# Reshaping a nanobody against a bacterial macro domain

The starting design is a 124-residue nanobody that rests two of its binding loops, CDR2 and CDR3, against a macro domain-containing protein from Bacillota. Nothing here has been tested at the bench: all structures and binding outcomes are computed.

Target: MDIRFTNDNIFDVNAESIVYFTDNTLIGEKSNELIENAGERILETIQKLNGCPTGEVKIIPGYNLKQNYVFLSVLPEKIENKVEIELFKSLFNKLFILAEEYKISSFAIDVLYMQTIYGDNYIRLLNNIVRSTDMKYNDYTIYMSKEIN

Starting nanobody: QVQLQESGGGLVQAGGSLRLSCAASGRTSSLLSEGWFRQAPGKEREFVAAVDFIFDVPYYADSVKGRFTISRDNAKNTVFLQMNSLKPEDTAVYYCAGRESSRNIRYEEYYDYWGKGTQVTVSS

Folding the sequences together gives this model.
């Protein structure tokens, strides 16, 4: 697994997919930037999903985005106990299963959002994901975007 | 391992319609999308339309939106391009292309299989 940090805006990253973190309604304020960049067709698609449970991920087309697919991902709001850690791990396991199904091997991830909700602890959580999956997904490229939009 | 064959090209007057077909054969289950590109004399080949087989979602170049419709008959492994309200600027060789990657559907460099092309000529 190839991990790259970038200061580029997440929507400018040349990756096959974007891992976009939002609330469980999928249409809250965090999703506004996604909808602005992808165009109005993505809003229609998101509304038909009728939300997404915490710890779950749904894949949709990227429409006007540079990235062809979007992983709408609902993180636990905090990581304070074992259940919340397992939800975090479960989300990424499901994401990589979907990625294999759709032949996706490059991802742009909004790590500023994770830092906002988990503080610097997000680094340890991501490292645990990388270690647990590295041999299975060794041809994956992950771009960690840190640009504030 | 996938073969693509275009048909339906020809000469048509401005304002007219044509329907292009792209028949796929071989290992067609490997395809994630099919699309149409076109090349006018002296110009670079450009994206026209594509359909994503995963979500059954069409994509169009701005120049053809509202005039062209891409569709798929999955049972026959055939993709169609219905071209309405044709203009002389639509005159080109139209190529069918197939994509196995998840890279951007609008970029020709990510398409793995190409037909030989069919000529569309729109007279004024």
């Amino acid at each position: 697994m190839d991990i790259r940090f970038t200061n580029d805006n997440i929507f400018d990253v040349n990756a096959e997919s974007i891992v976009y973190f939002t609330d469980n309604t999928l249409i809250g304020e965090k999703s506004n930037e996604l909808i602005e960049n992808a165009g109005e067709r993505i809003l229609e698609t998101i509304q038909k999903l009728n939300g997404c449970p915490t710890g779950e991920v749904k894949i949709i087309p990227g429409y006007n985005l540079k990235q062809n697919y979007v992983f709408l991902s609902v993180l636990p709001e905090k990581i304070e106990n074992k259940v919340e850690i397992e939800l975090f791990k479960s989300l990424f396991n499901k994401l990589f299963i979907l990625a294999e199904e759709y032949k996706i091997s490059s991802f742009a991830i909004d790590v500023l959002y994770m830092q906002t909700i988990y503080g610097d602890n997000y680094i340890r959580l991501l490292n645990n994901i990388v270690r647990s999956t590295d041999m299975k997904y060794n041809d994956y490229t992950i771009y960690m975007s840190k640009e504030i939009n | 391992q996938v073969q693509l064959q275009e048909s339906g090209g020809g000469l048509v007057q401005a304002g007219g319609s044509l329907r292009l077909s792209c028949a796929a054969s071989g290992r067609t289950s490997s395809l994630l999308s099919e699309g149409w590109f076109r090349q006018a004399p002296g110009k670079e080949r450009e994206f026209v339309a594509a359909v994503d087989f995963i979500f059954d979602v069409p994509y169009y170049a701005d120049s053809v939106k509202g005039r062209f419709t891409i569709s798929r008959d999955n049972a026959k492994n055939t993709v169609f391009l219905q071209m309405n309200s044709l203009k002389p600027e639509d005159t080109a060789v139209y190529y069918c292309a197939g994509r196995e990657s998840s890279r951007n559907i609008r970029y020709e460099e990510y398409y793995d299989y190409w037909g030989k092309g069919t000529q569309v000529t729109v007279s004024s």

Residues are numbered sequentially along each chain, without an antibody numbering scheme. CDR2 covers a largely hydrophobic patch formed by the target's Ile59, Ile60, Pro61, Tyr63, Tyr69 and Tyr102. CDR3 lies against the target's Glu16 and hydrogen-bonds to the backbone of several target residues. Every swap is made in the nanobody, and each mutant is compared with the parent sequence, the best design up to that point.

## p.Arg99Ser

Arg99, in CDR3, only grazes the target's Asn68 and Tyr69. With serine there, the mutant is predicted to bind far worse, and the model cannot place it with confidence. Such light contact hardly explains the loss; the arginine may help shape its own loop.

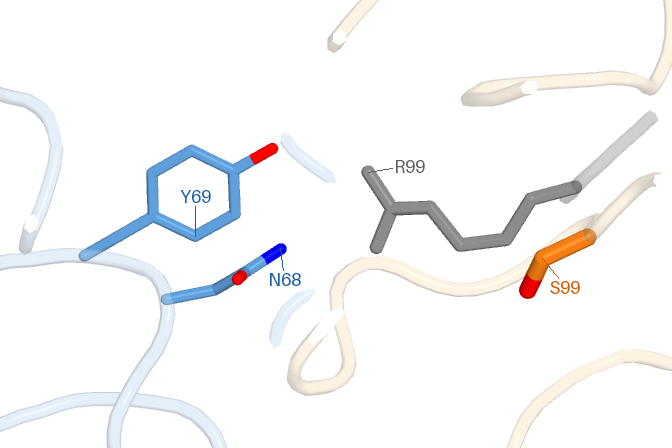
The p.Arg99Ser swap near target Asn68 and Tyr69, with the old side chain gray, the new one orange and target residues blue. Throughout, dashed lines are the polar contacts of just the one model drawn; the description keeps to bonds found in a majority of the models.

## p.Phe55Ile and p.Arg99Asn

Phe55, in CDR2, lies against the target's Ile59, Ile60, Pro61 and Tyr69, while Arg99 brushes target Asn68 and Tyr69. This mutant comes out far behind in the prediction, with no reliable binding mode. Either swap could be responsible, though losing Arg99 is a feature shared with the previous mutant.

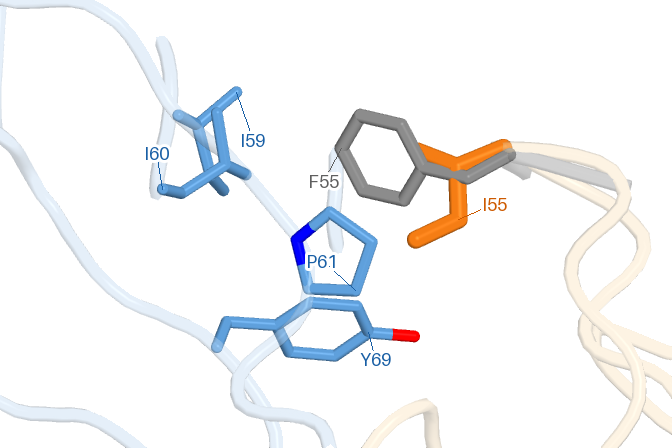
The p.Phe55Ile swap, overlaid on the parent's pose, with target Ile59, Ile60, Pro61 and Tyr69.

## p.Ile54Thr and p.Tyr59Met

In CDR2, Ile54 touches the target's Tyr69 and Tyr102, and Tyr59 leans on target Tyr63. By the model, the mutant is much less likely to bind, and its placement is uncertain. Both swaps plausibly reduce the surface offered to the target's tyrosines, but their effects cannot be separated.

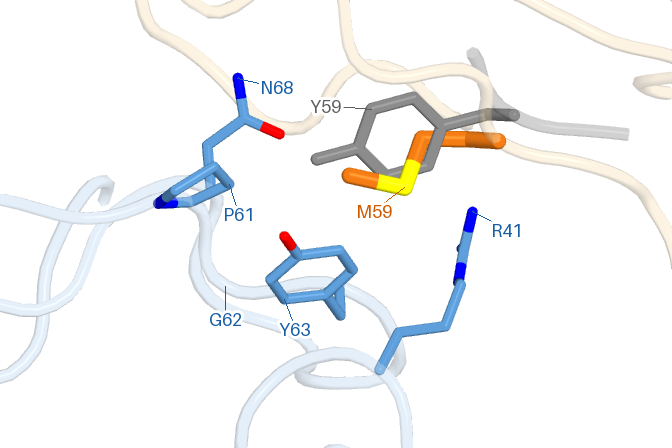
The p.Tyr59Met swap near target Pro61 and Tyr63.

## p.Ser102Gly

Ser102, in CDR3, sits against the target's Glu16 and Tyr69 and hydrogen-bonds to the backbone of target Tyr102 and Lys103. The glycine mutant is predicted to bind more weakly. Gly102 makes only a backbone hydrogen bond to target Glu16, while the nanobody's Val57 gains contact with target Pro61. That probably cannot repay the lost hydroxyl and packing.

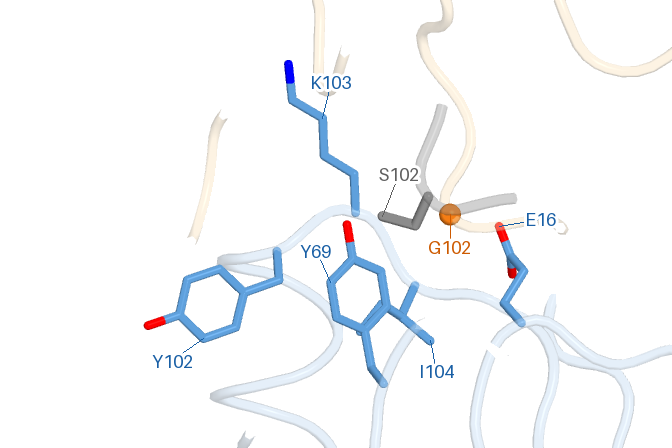
The p.Ser102Gly swap among target Glu16, Tyr69, Tyr102 and Lys103.

## p.Ile54Gln and p.Ser101Asn

Ile54 rests on the target's Tyr69 and Tyr102, whereas Ser101, in CDR3, has no lasting target contact. The pair comes out ahead in the prediction and enters the parent sequence. Gln54 touches the same two tyrosines, and Asn101 remains out of contact. Glutamine's polar tip may suit this site, but the contacts neither explain the gain nor assign it to one swap.

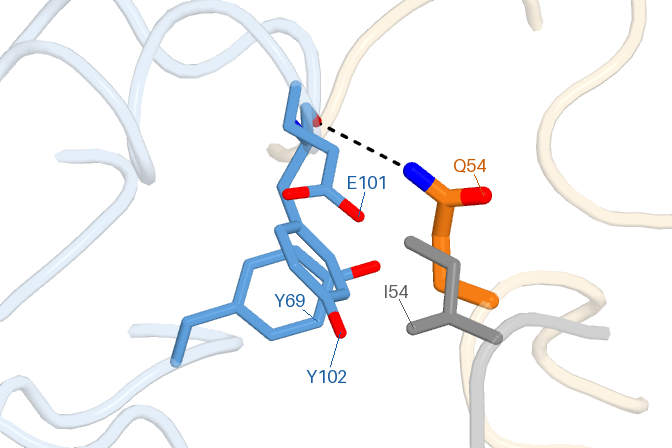
The p.Ile54Gln swap beside target Tyr69 and Tyr102.

## p.Ser102Tyr

In the new parent, Ser102 touches the target's Glu16 and Tyr69, and its backbone hydrogen-bonds to target Glu16 and Asn68. Tyrosine here is predicted to bind much worse, and no trustworthy complex emerges. Its ring is probably too large for the space serine occupies.

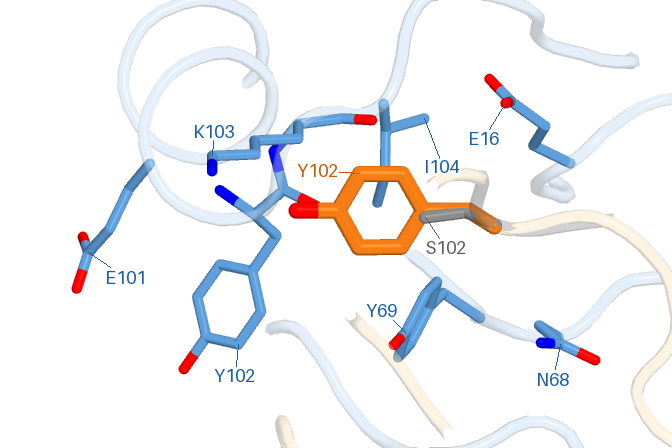
The p.Ser102Tyr swap, overlaid on the parent's pose, with target Glu16, Asn68 and Tyr69.

## p.Tyr59Leu and p.Arg103Lys

Tyr59 contacts the target's Tyr63. Arg103, in CDR3, hydrogen-bonds to target Asn14, lies along target Glu16 and bonds through its backbone to target Asn68. The model rates this mutant far less likely to bind and cannot settle on its position. Lysine keeps the positive charge while leucine removes a ring, which casts suspicion on position 59 without isolating it.

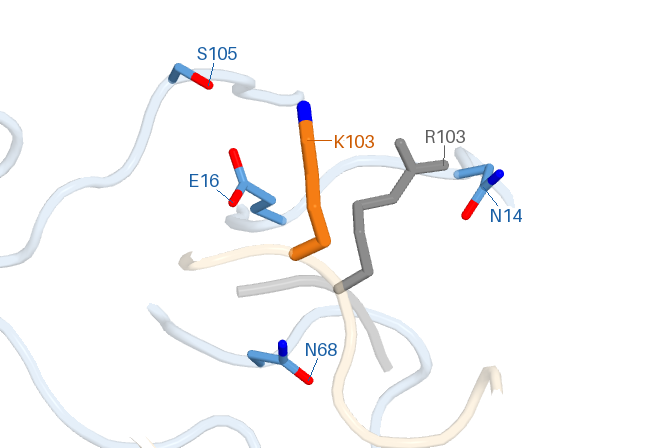
The p.Arg103Lys swap near target Asn14, Glu16 and Asn68.

## p.Asn104Trp

Asn104, in CDR3, hydrogen-bonds to the backbone of the target's Lys66. This mutant falls behind in the prediction. Trp104 keeps that bond and adds packing against target Asn14 and Lys66, but the nanobody's Arg106 loses its bond to the backbone of target Tyr63. The bulky ring may nudge the loop out of place.

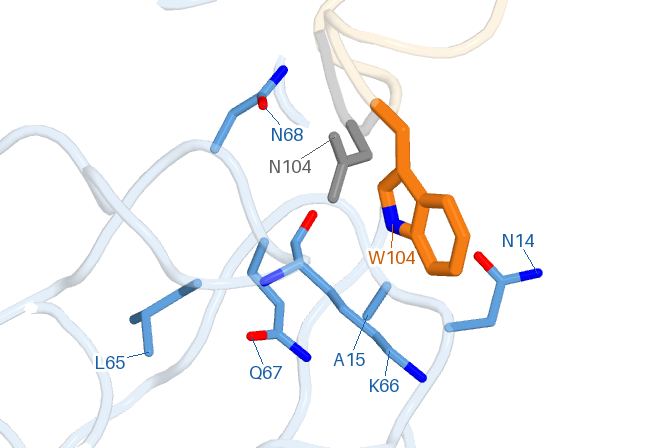
The p.Asn104Trp swap beside target Asn14 and Lys66.

## p.Arg103Trp and p.Arg106Phe

Arg103 engages the target's Asn14, Glu16 and Asn68, and Arg106, also in CDR3, bonds to the backbone of target Tyr63. Predicted binding is about the same, so the parent stays. Trp103 spreads over target Asn14, Ala15 and Glu16, Phe106 just skims target Tyr63, and the nanobody's Ile105 loses its backbone bond to target Asn68. New packing may offset the lost hydrogen bonds.

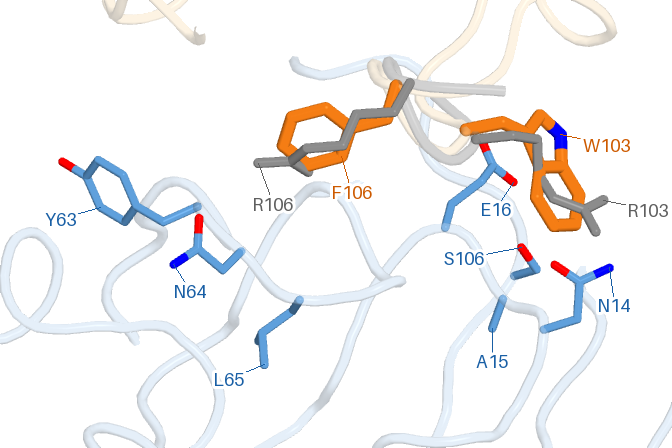
The p.Arg103Trp and p.Arg106Phe swaps with target Asn14, Ala15, Glu16 and Tyr63.

## p.Pro58Thr and p.Glu108Gly

The backbone of Pro58, in CDR2, hydrogen-bonds to the target's Arg41; Glu108, in CDR3, makes no consistent target contact. The mutant is predicted to bind more tightly, and both swaps are carried forward. Thr58 keeps the backbone bond, Gly108 stays out of contact, and the nanobody's Gln54 stops packing against target Tyr69. These contacts do not account for the gain, which might reflect greater freedom in either loop.

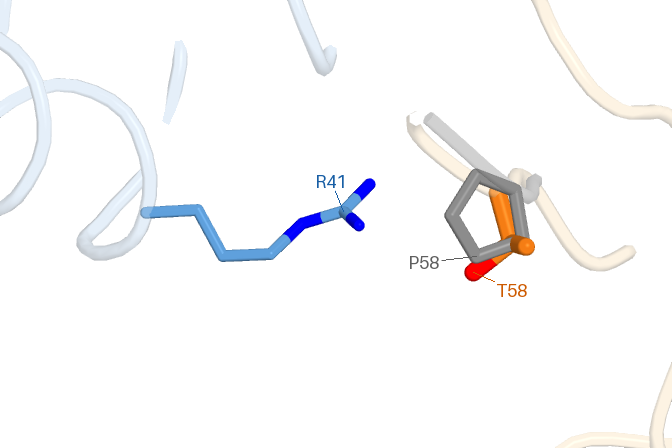
The p.Pro58Thr swap beside target Arg41.

## p.Tyr107Trp

Tyr107, in CDR3, has no persistent contact with the target. The mutant comes out level in the prediction and is not kept. Trp107 finds no steady partner either, so its larger ring apparently adds nothing to the interface.

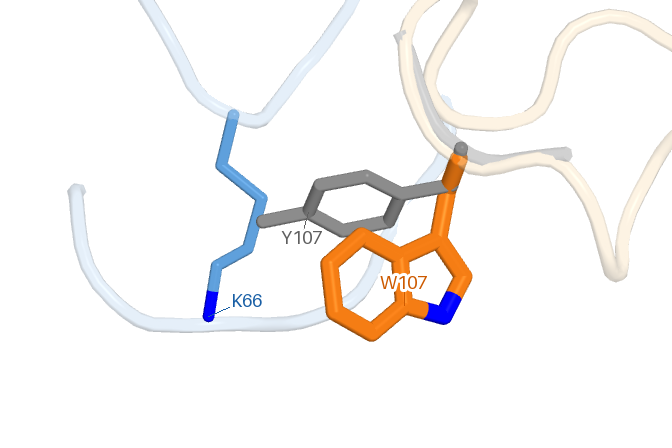
The p.Tyr107Trp swap with target Lys66.

## p.Ser102Thr

Ser102 touches the target's Glu16 and Tyr69, bonds through its backbone to target Asn68, and bonds to the backbone of target Tyr102 and Lys103. With threonine, the design is predicted to bind better and becomes the parent sequence. Thr102 hydrogen-bonds to target Glu16 and the backbone of target Lys103, and packs against target Tyr69 and Lys103. Keeping the hydroxyl while adding a methyl probably fills a site that glycine leaves empty and tyrosine overcrowds.

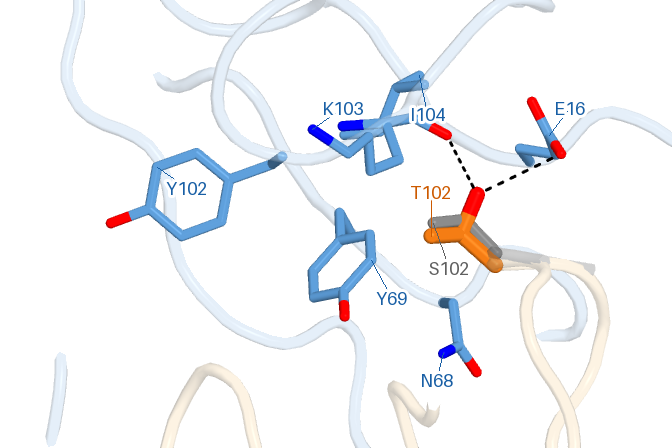
The p.Ser102Thr swap among target Glu16, Tyr69 and Lys103.

## p.Val57Trp

Val57, in CDR2, nestles against the target's Tyr63. Tryptophan makes the design far less likely to bind, by the model, and leaves its orientation in doubt. There may be too little room here for a double ring.

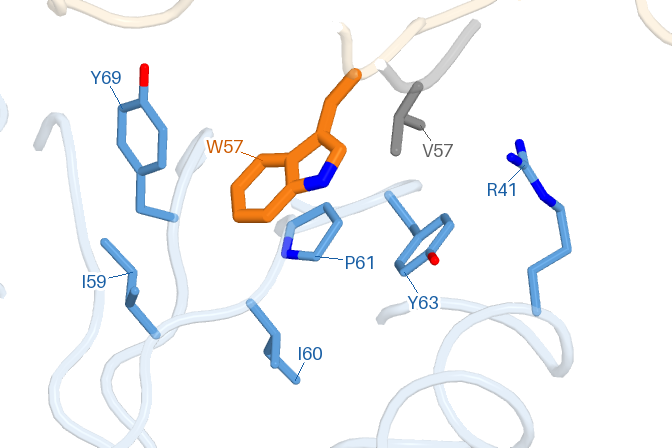
The p.Val57Trp swap near target Pro61 and Tyr63.

## p.Phe55Leu

Phe55 now contacts the target's Ile59, Ile60, Pro61, Tyr69 and Tyr102. The mutant is predicted to bind about as tightly, and phenylalanine is retained. Leu55 reaches all of these except target Ile59, while the nanobody's Val57 picks up target Pro61. The patch seems to accept a hydrophobic side chain without a ring; the earlier isoleucine result is clouded by the accompanying loss of Arg99.

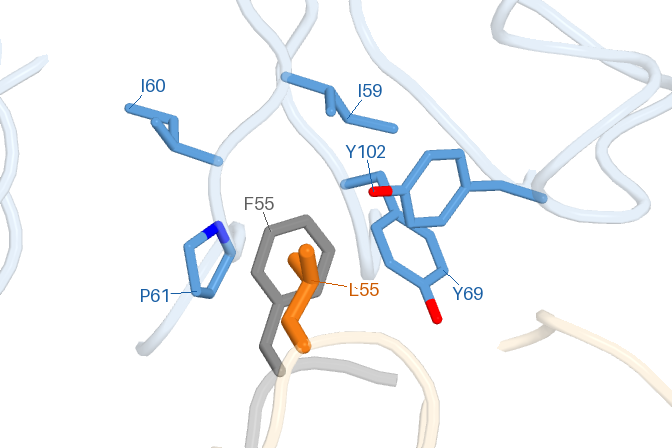
The p.Phe55Leu swap with target Ile59, Ile60, Pro61, Tyr69 and Tyr102.

## p.Tyr59Asn

Tyr59 still rests on the target's Tyr63. Asparagine puts the mutant far behind in the prediction, without a dependable docking arrangement. This swap isolates position 59 and, alongside the methionine and leucine mutants, suggests that contact between the two aromatic rings matters.

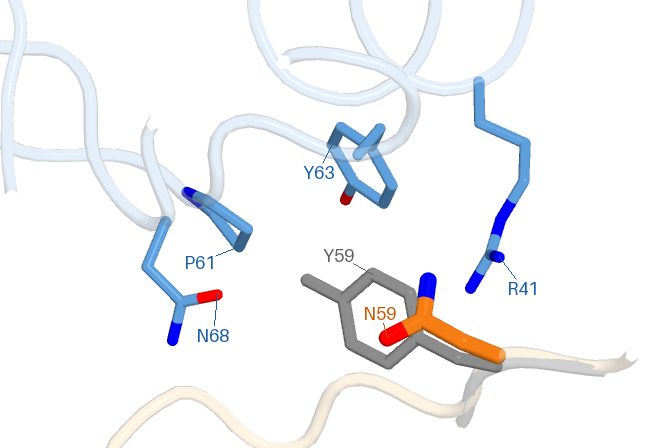
The p.Tyr59Asn swap, overlaid on the parent's pose, with target Pro61 and Tyr63.

## The final design

The best design carries p.Ile54Gln, p.Pro58Thr, p.Ser101Asn, p.Ser102Thr and p.Glu108Gly. It is predicted to bind far better than the start, with a confidently modelled interface.

Final nanobody: QVQLQESGGGLVQAGGSLRLSCAASGRTSSLLSEGWFRQAPGKEREFVAAVDFQFDVTYYADSVKGRFTISRDNAKNTVFLQMNSLKPEDTAVYYCAGRENTRNIRYGEYYDYWGKGTQVTVSS

In this complex, Gln54 hydrogen-bonds to the target's Tyr69 and the backbone of target Tyr102, and Leu32, in CDR1, touches target Lys103.

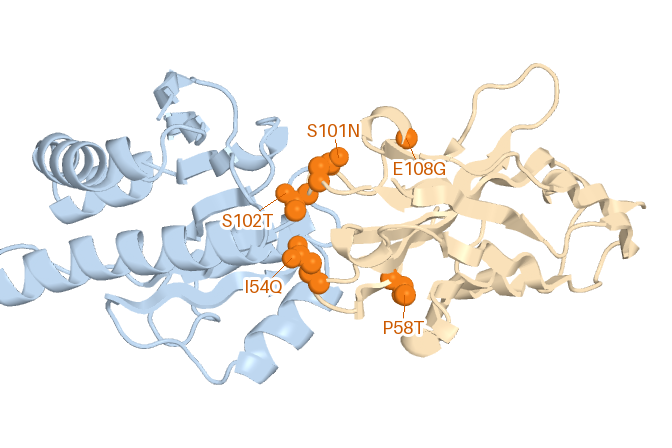
The final complex, with the target pale blue, the nanobody pale orange and side chains that differ from the start as orange spheres.

## What this target wants from a binder

In CDR2, the predictions favor phenylalanine or leucine at position 55 over the target's hydrophobic patch, with compact Val57 and aromatic Tyr59 against target Tyr63. The nanobody's Asp52 and Gln54 supply hydrogen bonds to target Tyr69. Gln54 and Thr58 are favored only as members of pairs, with Asn101 and Gly108 respectively.

In CDR3, the predictions favor a small hydroxyl-bearing side chain at position 102, with threonine the best tried. They also favor keeping Arg99 despite its slight contact, and Asn104 within the stretch that bonds to target Tyr63, Lys66 and Asn68. Aromatic residues at nanobody positions 103 and 106 are tolerated together but bring no predicted gain. The changes to avoid in the nanobody are large rings at 57, 102 or 104, glycine at 102, and loss of Tyr59 or Arg99.